# Fitting an antibody Fv to a helical face of a Devosia plasmid stabilization protein

The chemical problem on this plasmid stabilization protein from Devosia is a mixed surface. Its helices put glutamates and a glutamine close to small nonpolar side chains, so a binder has to cover greasy patches without burying polar groups that lack a partner.

Target: MTVTISEEAQGDLESIAYFIGMDNPLRAASFVEELVAHCHTLVDHPLRYPLVPDFEERNLRRMPYRGYSVFYQVTGKDVAVIHILNDARDHRTILES

Starting Fv: VH: EVQLVESGGGLVQPGGSLRLSCAASEFTVSDYAMSWVRQAPGKGLEWVSVIRKYDIINYADSVKGRFTISRDNSKNTLYLQMNSLRAEDTGVYYCARGLPFVLVYWGQGTLVTVSS VL: DIQMTQSPSSLSASVGDRVTITCQASQDIGKRLNWYQQKPGKAPKLLIFDASSLETGVPSRFSASGSGTDFTFTISSLQPEDIATYYCHQSSIRSSTFGQGTRLEIK

Predicted complex (target, then binder):
């Protein structure tokens, strides 16, 4: 069982760090580490979070964490984190692309 | 005291291979972001690669596909496998331990010379 | 990739002078910028992180400021032991870039 942070999700983490870091650089660094650590809890019971409405055929699931949504897929024993987005953003446009 | 000791540098011909080691003490290498930074003679610092917690790995474009960063937690050691070496890879190679966006502790460096 | 441009490339100053080095990023990097000192034959040493925060044990004559694309590093009163090359450094999750360095000498 592995959890992988995709290139796109790494870009999302950079954007989150930029946003938080404008006011609180230390918190930006610590929060990125929290998000990554939380993603890795998906090694246990990765199907516990629901499929995203309208994206069920893609096996896309959403794990919430402190105002952010972790979007991921489960394939066999592997978890791929596809996006990590602030809840206030329009996720549909990002997820469709 | 945190210590980082690089080794494995030397003289190698173009196209050759070399593996650098960075032995760490007073901390566990898997708990931190670990980086390689190089410096050609008389030139500035150039970031080479990072391995972060949970094996998030990235490389500078100049080494991508030729270099591989790794660590062995049982030996508490960071590695850089360098293949298809070129003259422009010549320099002192430093390992560094950091926080997510900053390099705090640096080793003394090990010299790699790529020359025919 | 983000490019970091330092100015000046080299600088000569007298003991007691105020020294200023600037660093310009090719795109907005927020406050994710660090400053390092490297003396000849030695490894780099972190002086300042997150644009303006002084690392433990670094003398208060060192300071820095900036955000976005423009950053400034200052030595308020140059000391003989400050002879070194100074580097700015940005780091993101996927990449990291150093400025080309500023070589500081005493007149």
């Amino acid at each position: 069982m592995t959890v992988t942070i995709s290139e796109e999700a790494q870009g999302d983490l950079e954007s989150i760090a930029y946003f938080i870091g404008m006011d609180n650089p230390l918190r930006a660094a610590s929060f990125v580490e929290e998000l990554v650590a939380h993603c890795h809890t998906l090694v246990d019971h990765p199907l516990r979070y629901p499929l995203v409405p309208d994206f069920e055929e893609r096996n896309l699931r959403r794990m919430p964490y402190r105002g952010y949504s972790v979007f991921y897929q489960v394939t066999g024993k592997d978890v791929a984190v596809i996006h990590i987005l602030n809840d206030a953003r329009d996720h549909r446009t990002i997820l469709e692309s | 005291e945190v210590q980082l000791v690089e080794s494995g540098g030397g003289l190698v011909q173009p196209g050759g291979s070399l593996r650098l080691s960075c032995a760490a003490s007073e901390f566990t290498v898997s708990d931190y972001a670990m980086s390689w930074v190089r410096q050609a003679p008389g030139k500035g610092l150039e970031w080479v690669s990072v391995i972060r917690k949970y094996d998030i790995i990235n490389y500078a474009d100049s080494v991508k596909g030729r270099f591989t960063i790794s660590r062995d937690n049982s030996k508490n050691t960071l590695y850089l496998q360098m293949n298809s070496l070129r003259a422009e890879d010549t320099g002192v190679y430093y390992c560094a331990r950091g926080l997510p966006f900053v390099l705090v502790y640096w080793g003394q460096g090990t010299l790699v010379t790529v020359s025919s | 990739d983000i490019q970091m441009t330092q100015s000046p490339s080299s600088l000569s100053a007298s003991v007691g002078d105020r020294v200023t080095i600037t660093c310009q990023a090719s795109q907005d990097i927020g406050k994710r910028l660090n400053w390092y000192q490297q003396k000849p034959g030695k490894a780099p040493k972190l002086l300042i992180f997150d644009a303006s925060s002084l690392e433990t044990g670094v003398p208060s004559r060192f300071s820095a400021s900036g955000s976005g694309t423009d950053f400034t590093f200052t030595i308020s009163s140059l000391q003989p032991e400050d002879i070194a090359t100074y580097y700015c450094h940005q780091s993101s999750i996927r990449s990291s870039t150093f400025g080309q360095g500023t070589r500081l000498e005493i007149k």

All structures and binding effects here are computed estimates that would need checking at the bench. Numbering is sequential along each chain, and binder residues are marked heavy or light. Each mutant is built on, and compared with, the best design so far, called the working design.

## Heavy CDR-H2 and the light-chain loops

Incorporating heavy Y54H and light K31N is predicted to reduce affinity sharply. In the starting design, heavy Y54 rests against target V36, A37 and H40, while light K31 lies on target P25 and hydrogen bonds to the M22 backbone. Both replacements are smaller and may fit these largely nonpolar spots poorly, but the mutant has no reliable pose to check that against.

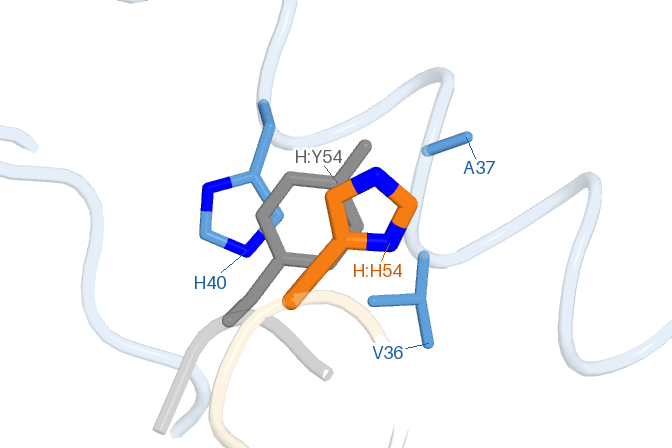
Heavy Y54H beside target V36, A37 and H40, with the old side chain gray, the new one orange and target residues blue. Dashes in these pictures mark polar contacts in a single prediction; the text counts only contacts that most of the models share.

The variant with light D50E and light S92R is modelled as binding far less tightly than the working design. Light D50 sits against target P25, and light S92 hydrogen bonds to target E14. Arginine near a glutamate sounds attractive, but it needs much more room than serine. Crowding is only a guess, since the model cannot place this mutant with confidence.

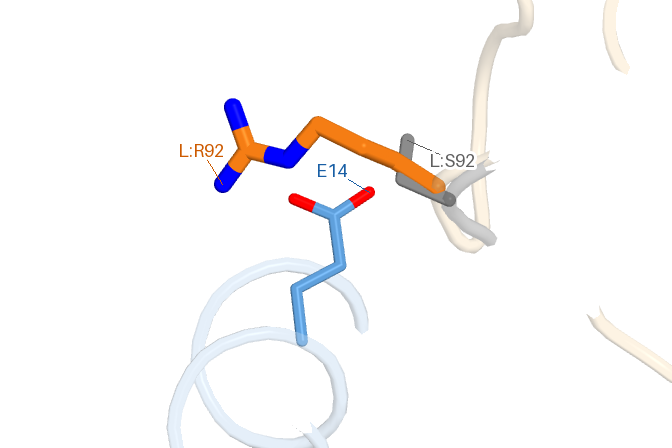
Light S92R near target E14, with the mutant overlaid on the earlier pose.

With heavy V104E and light K31L, predicted binding comes out stronger. Light L31 gives up the hydrogen bond to target M22 but stays on P25, whose nonpolar ring plausibly suits leucine better than a charged lysine. Heavy 104, in CDR-H3, has no stable target contact before or after, though an indirect effect is possible. Both mutations enter the working design.

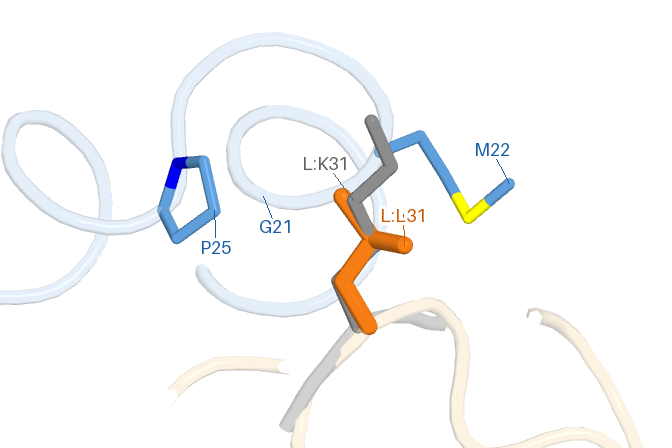
Light K31L alongside target G21, M22 and P25.

Relative to the working design, light D50Q with light R94T makes a poorer predicted binder. Light R94 forms salt bridges with target E7 and E14, lies against Q10 and E14, and hydrogen bonds to E14 through its backbone. In the mutant the pose changes, T94 only grazes Q10, and light Q50 leaves target P25 to brush Y18. Losing the charge pairing is a likely cost, though either mutation could contribute.

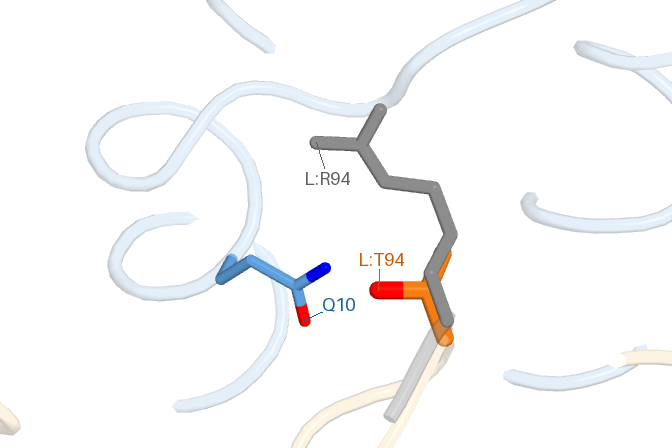
Light R94T near target Q10, with the old binder overlaid on the new pose.

Modelled binding strength for heavy Y54L with light S92L seems lower than for the working design. Heavy L54 still reaches target V36 and H40 but loses A37. Light L92 still touches target E14, yet has no hydroxyl to hydrogen bond with it. Added hydrophobicity probably helps little when it costs surface coverage or a carboxylate's partner.

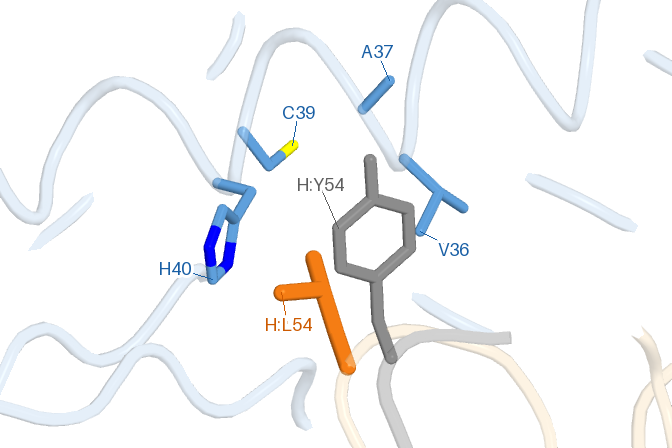
Heavy Y54L beside target V36, A37, C39 and H40.

With heavy Y54F and light G30A, affinity is estimated to be higher than that of the working design. Heavy F54 keeps the tyrosine's contacts with target V36, A37 and H40, so the hydroxyl looks dispensable. Light G30 only skims target Y18 and M22, whereas alanine settles against both. Its methyl may fill a small gap, but the gain belongs to the pair, and both are carried forward.

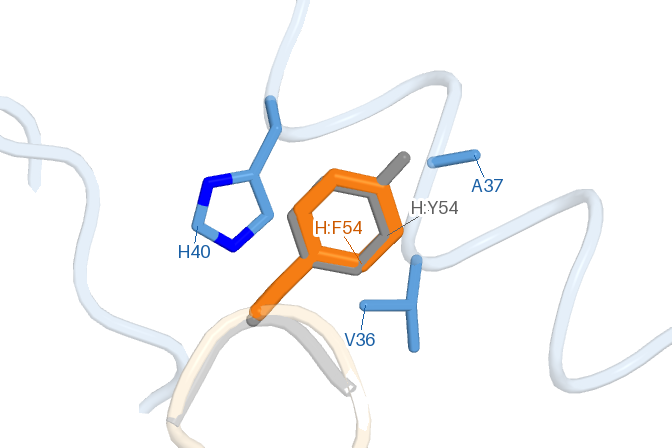
Heavy Y54F beside target V36, A37 and H40.

## CDR-H2, CDR-L2 and CDR-L3

Introducing heavy I56Y and heavy N58S is expected to cut affinity heavily. Heavy I56 nestles against target I5 and V36, and heavy N58 hydrogen bonds to target Q10. Tyrosine may be too bulky and serine too short, although no dependable pose emerges to show either.

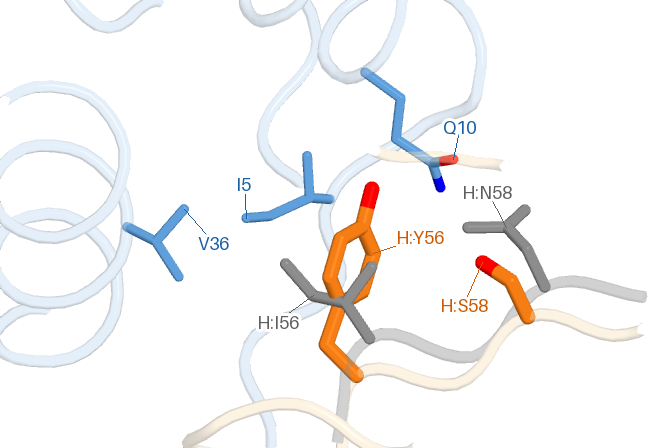
Heavy I56Y and N58S with target I5, Q10 and V36.

The complex with heavy F54Q and light S92N is predicted to be much less tight than with the working design. Heavy Q54 still touches target V36, A37 and H40, and even adds a backbone hydrogen bond to H40. Light N92 stays against target E14 but loses the serine's hydrogen bond. The contacts change too little to explain so large a drop, though a flexible amide may be a poor substitute for a flat nonpolar ring.

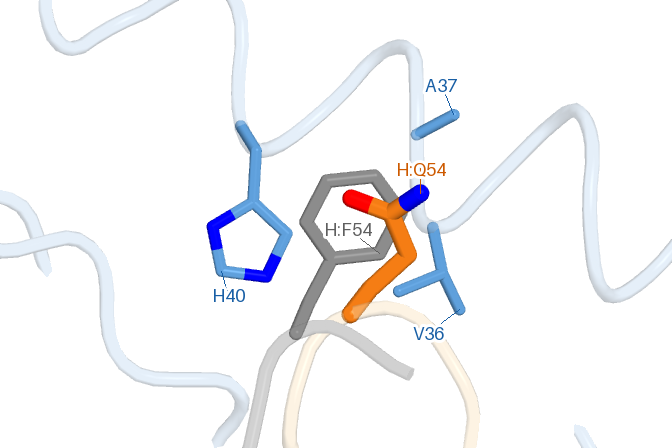
Heavy F54Q beside target V36, A37 and H40.

With light D50T and light R94G, computed binding comes out weaker. Neither new residue holds a lasting target contact, so light 50 loses P25 and light 94 loses E7, Q10 and E14. The pose changes again, which suggests that R94 helps orient the Fv. However, both mutants that replace it also change light D50, so their roles cannot be separated.

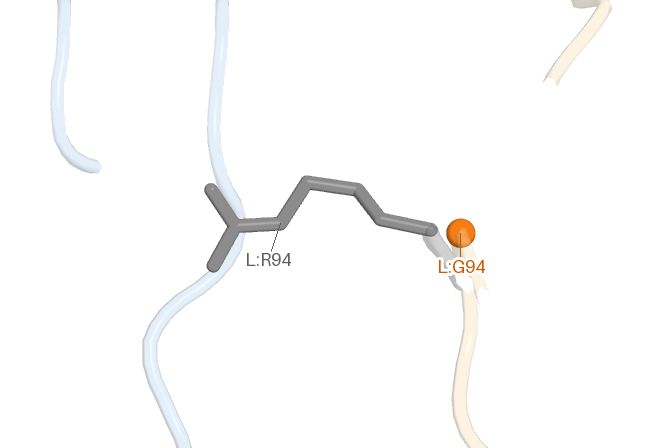
Light R94G, with the old binder overlaid on the new pose and no target residue close enough to draw.

## The heavy-chain loops and their light-chain neighbors

Heavy I56L with heavy L103I makes the Fv a better predicted binder than the working design. Heavy 56 trades target I5 and V36 for Q10, the residue that heavy N58 already engages. Moving the side-chain branch may improve the fit there. Heavy 103 has no persistent target contact in either form, and the contacts do not clearly account for the gain. The working design takes both mutations.

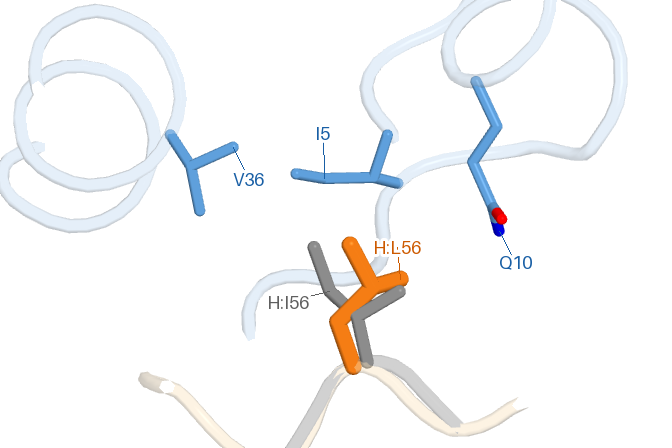
Heavy I56L with target I5, Q10 and V36.

Predicted binding strength for heavy F54Y with heavy F101G is far lower than for the working design. The restored tyrosine covers target V36, A37 and H40 as before. Glycine at heavy 101 abandons target A17 and A29, while light I93 picks up a contact with target L13. Since Y54 is workable in earlier designs, F101G is the likelier cause. Small alanines leave room for a large ring, and removing it probably leaves a hollow.

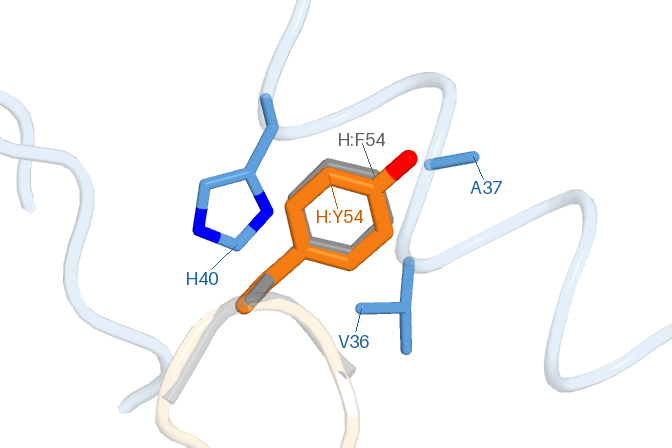
Heavy F54Y beside target V36, A37 and H40.

For heavy F54Q with light D50M, affinity is estimated to be much lower than that of the working design. Heavy Q54 touches target A37 and H40 and again makes the backbone hydrogen bond, but loses V36. Light M50 stays on target P25. Two large losses now share Q54, which points toward a preference for an aromatic ring without clearing the accompanying mutations.

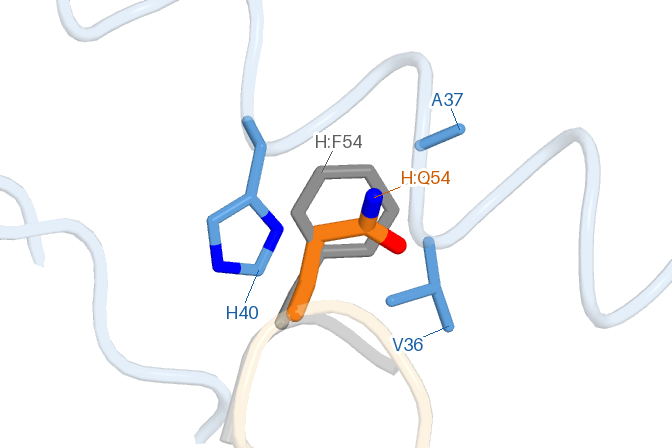
Heavy F54Q next to target V36, A37 and H40.

## CDR-L1, CDR-L3 and CDR-H3

Incorporating light D28Q and light I93S is predicted to lower affinity greatly. Light D28 touches and hydrogen bonds to target Y18. Light I93 lies against target Q10 and E14, with a backbone hydrogen bond to E14. Glutamine changes the reach and charge of the first, and serine strips the bulk from the second. Either could matter, but the mutant's pose is too uncertain to say.

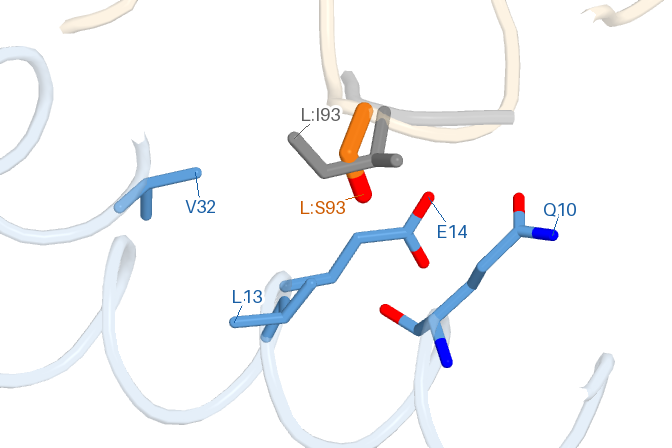
Light I93S near target Q10, L13, E14 and V32, with the mutant overlaid on the earlier pose.

The variant with heavy L99E and light A30I is modelled as binding far less tightly than the working design. Heavy L99 has no steady hold on the target, but glutamate there brings negative charge close to target E33, probably repelling it. Light I30 keeps target Y18 and swaps M22 for G21. Elsewhere, light D50 loses P25, S92 no longer packs against E14, and I93 shifts from Q10 toward L13 and V32. The larger side chain at light 30 may be nudging the interface.

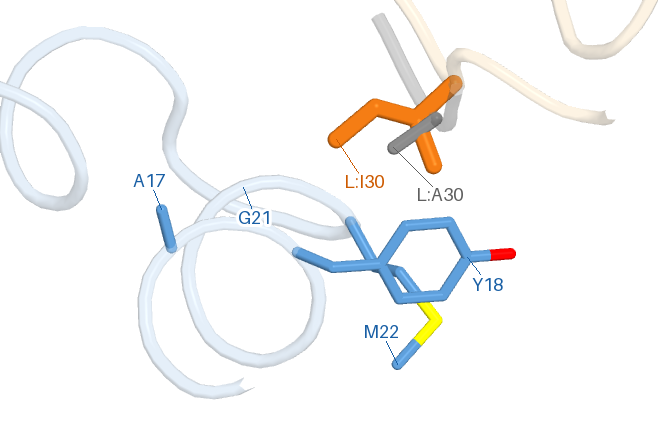
Light A30I with target A17, Y18, G21 and M22.

With light L31W and light I93K, expected binding comes out much weaker. Light L31 rests on target P25, and light I93 on Q10 and E14. Tryptophan may overfill the first spot, and lysine may pack poorly in the second despite the nearby glutamate. With no trustworthy pose, both ideas remain conjecture.

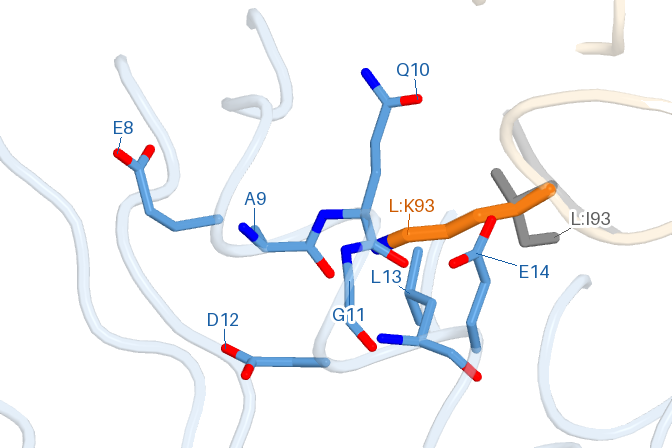
Light I93K near target Q10, L13 and E14, with the mutant overlaid on the earlier pose.

## The whole interface

The best design overall carries heavy Y54F, I56L, L103I and V104E with light G30A and K31L. Its interface is confidently modelled, and its predicted binding is far better than that of the start.

Final Fv: VH: EVQLVESGGGLVQPGGSLRLSCAASEFTVSDYAMSWVRQAPGKGLEWVSVIRKFDLINYADSVKGRFTISRDNSKNTLYLQMNSLRAEDTGVYYCARGLPFVIEYWGQGTLVTVSS VL: DIQMTQSPSSLSASVGDRVTITCQASQDIALRLNWYQQKPGKAPKLLIFDASSLETGVPSRFSASGSGTDFTFTISSLQPEDIATYYCHQSSIRSSTFGQGTRLEIK

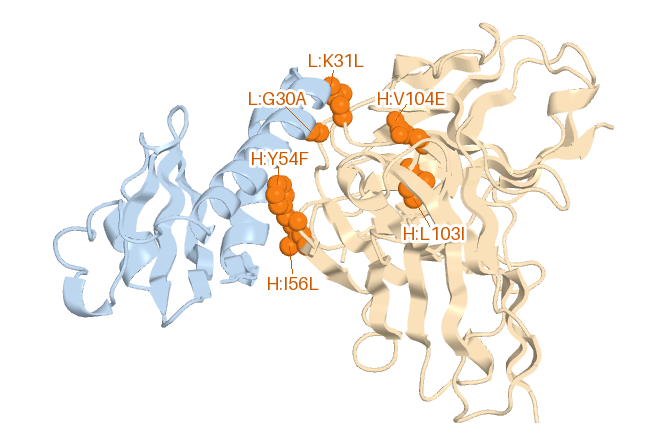
The final complex, with the target pale blue, the binder pale orange and side chains that differ from the start as orange spheres.

Bearing in mind that every mutation is tested in a pair, the predictions favor aromatic rings at heavy 54, over target V36, A37 and H40, and at heavy 101, over A17 and A29. Heavy P100 sits alongside, on target A29 and E33. They favor modest nonpolar side chains elsewhere: leucine at heavy 56 by Q10, alanine at light 30 by Y18 and M22, leucine at light 31 on P25, and isoleucine at light 93 on Q10 and E14.

The favored designs also keep their polar partners: light R94 for target E7 and E14, light S92 for E14, light D28 for Y18 and heavy N58 for Q10. Light D50 stays against P25. The models argue against negative charge near target E33, polar replacements for the heavy 54 ring, removing the heavy 101 ring, much more bulk at light 30, 31 or 92, and adding positive charge simply because a glutamate is nearby.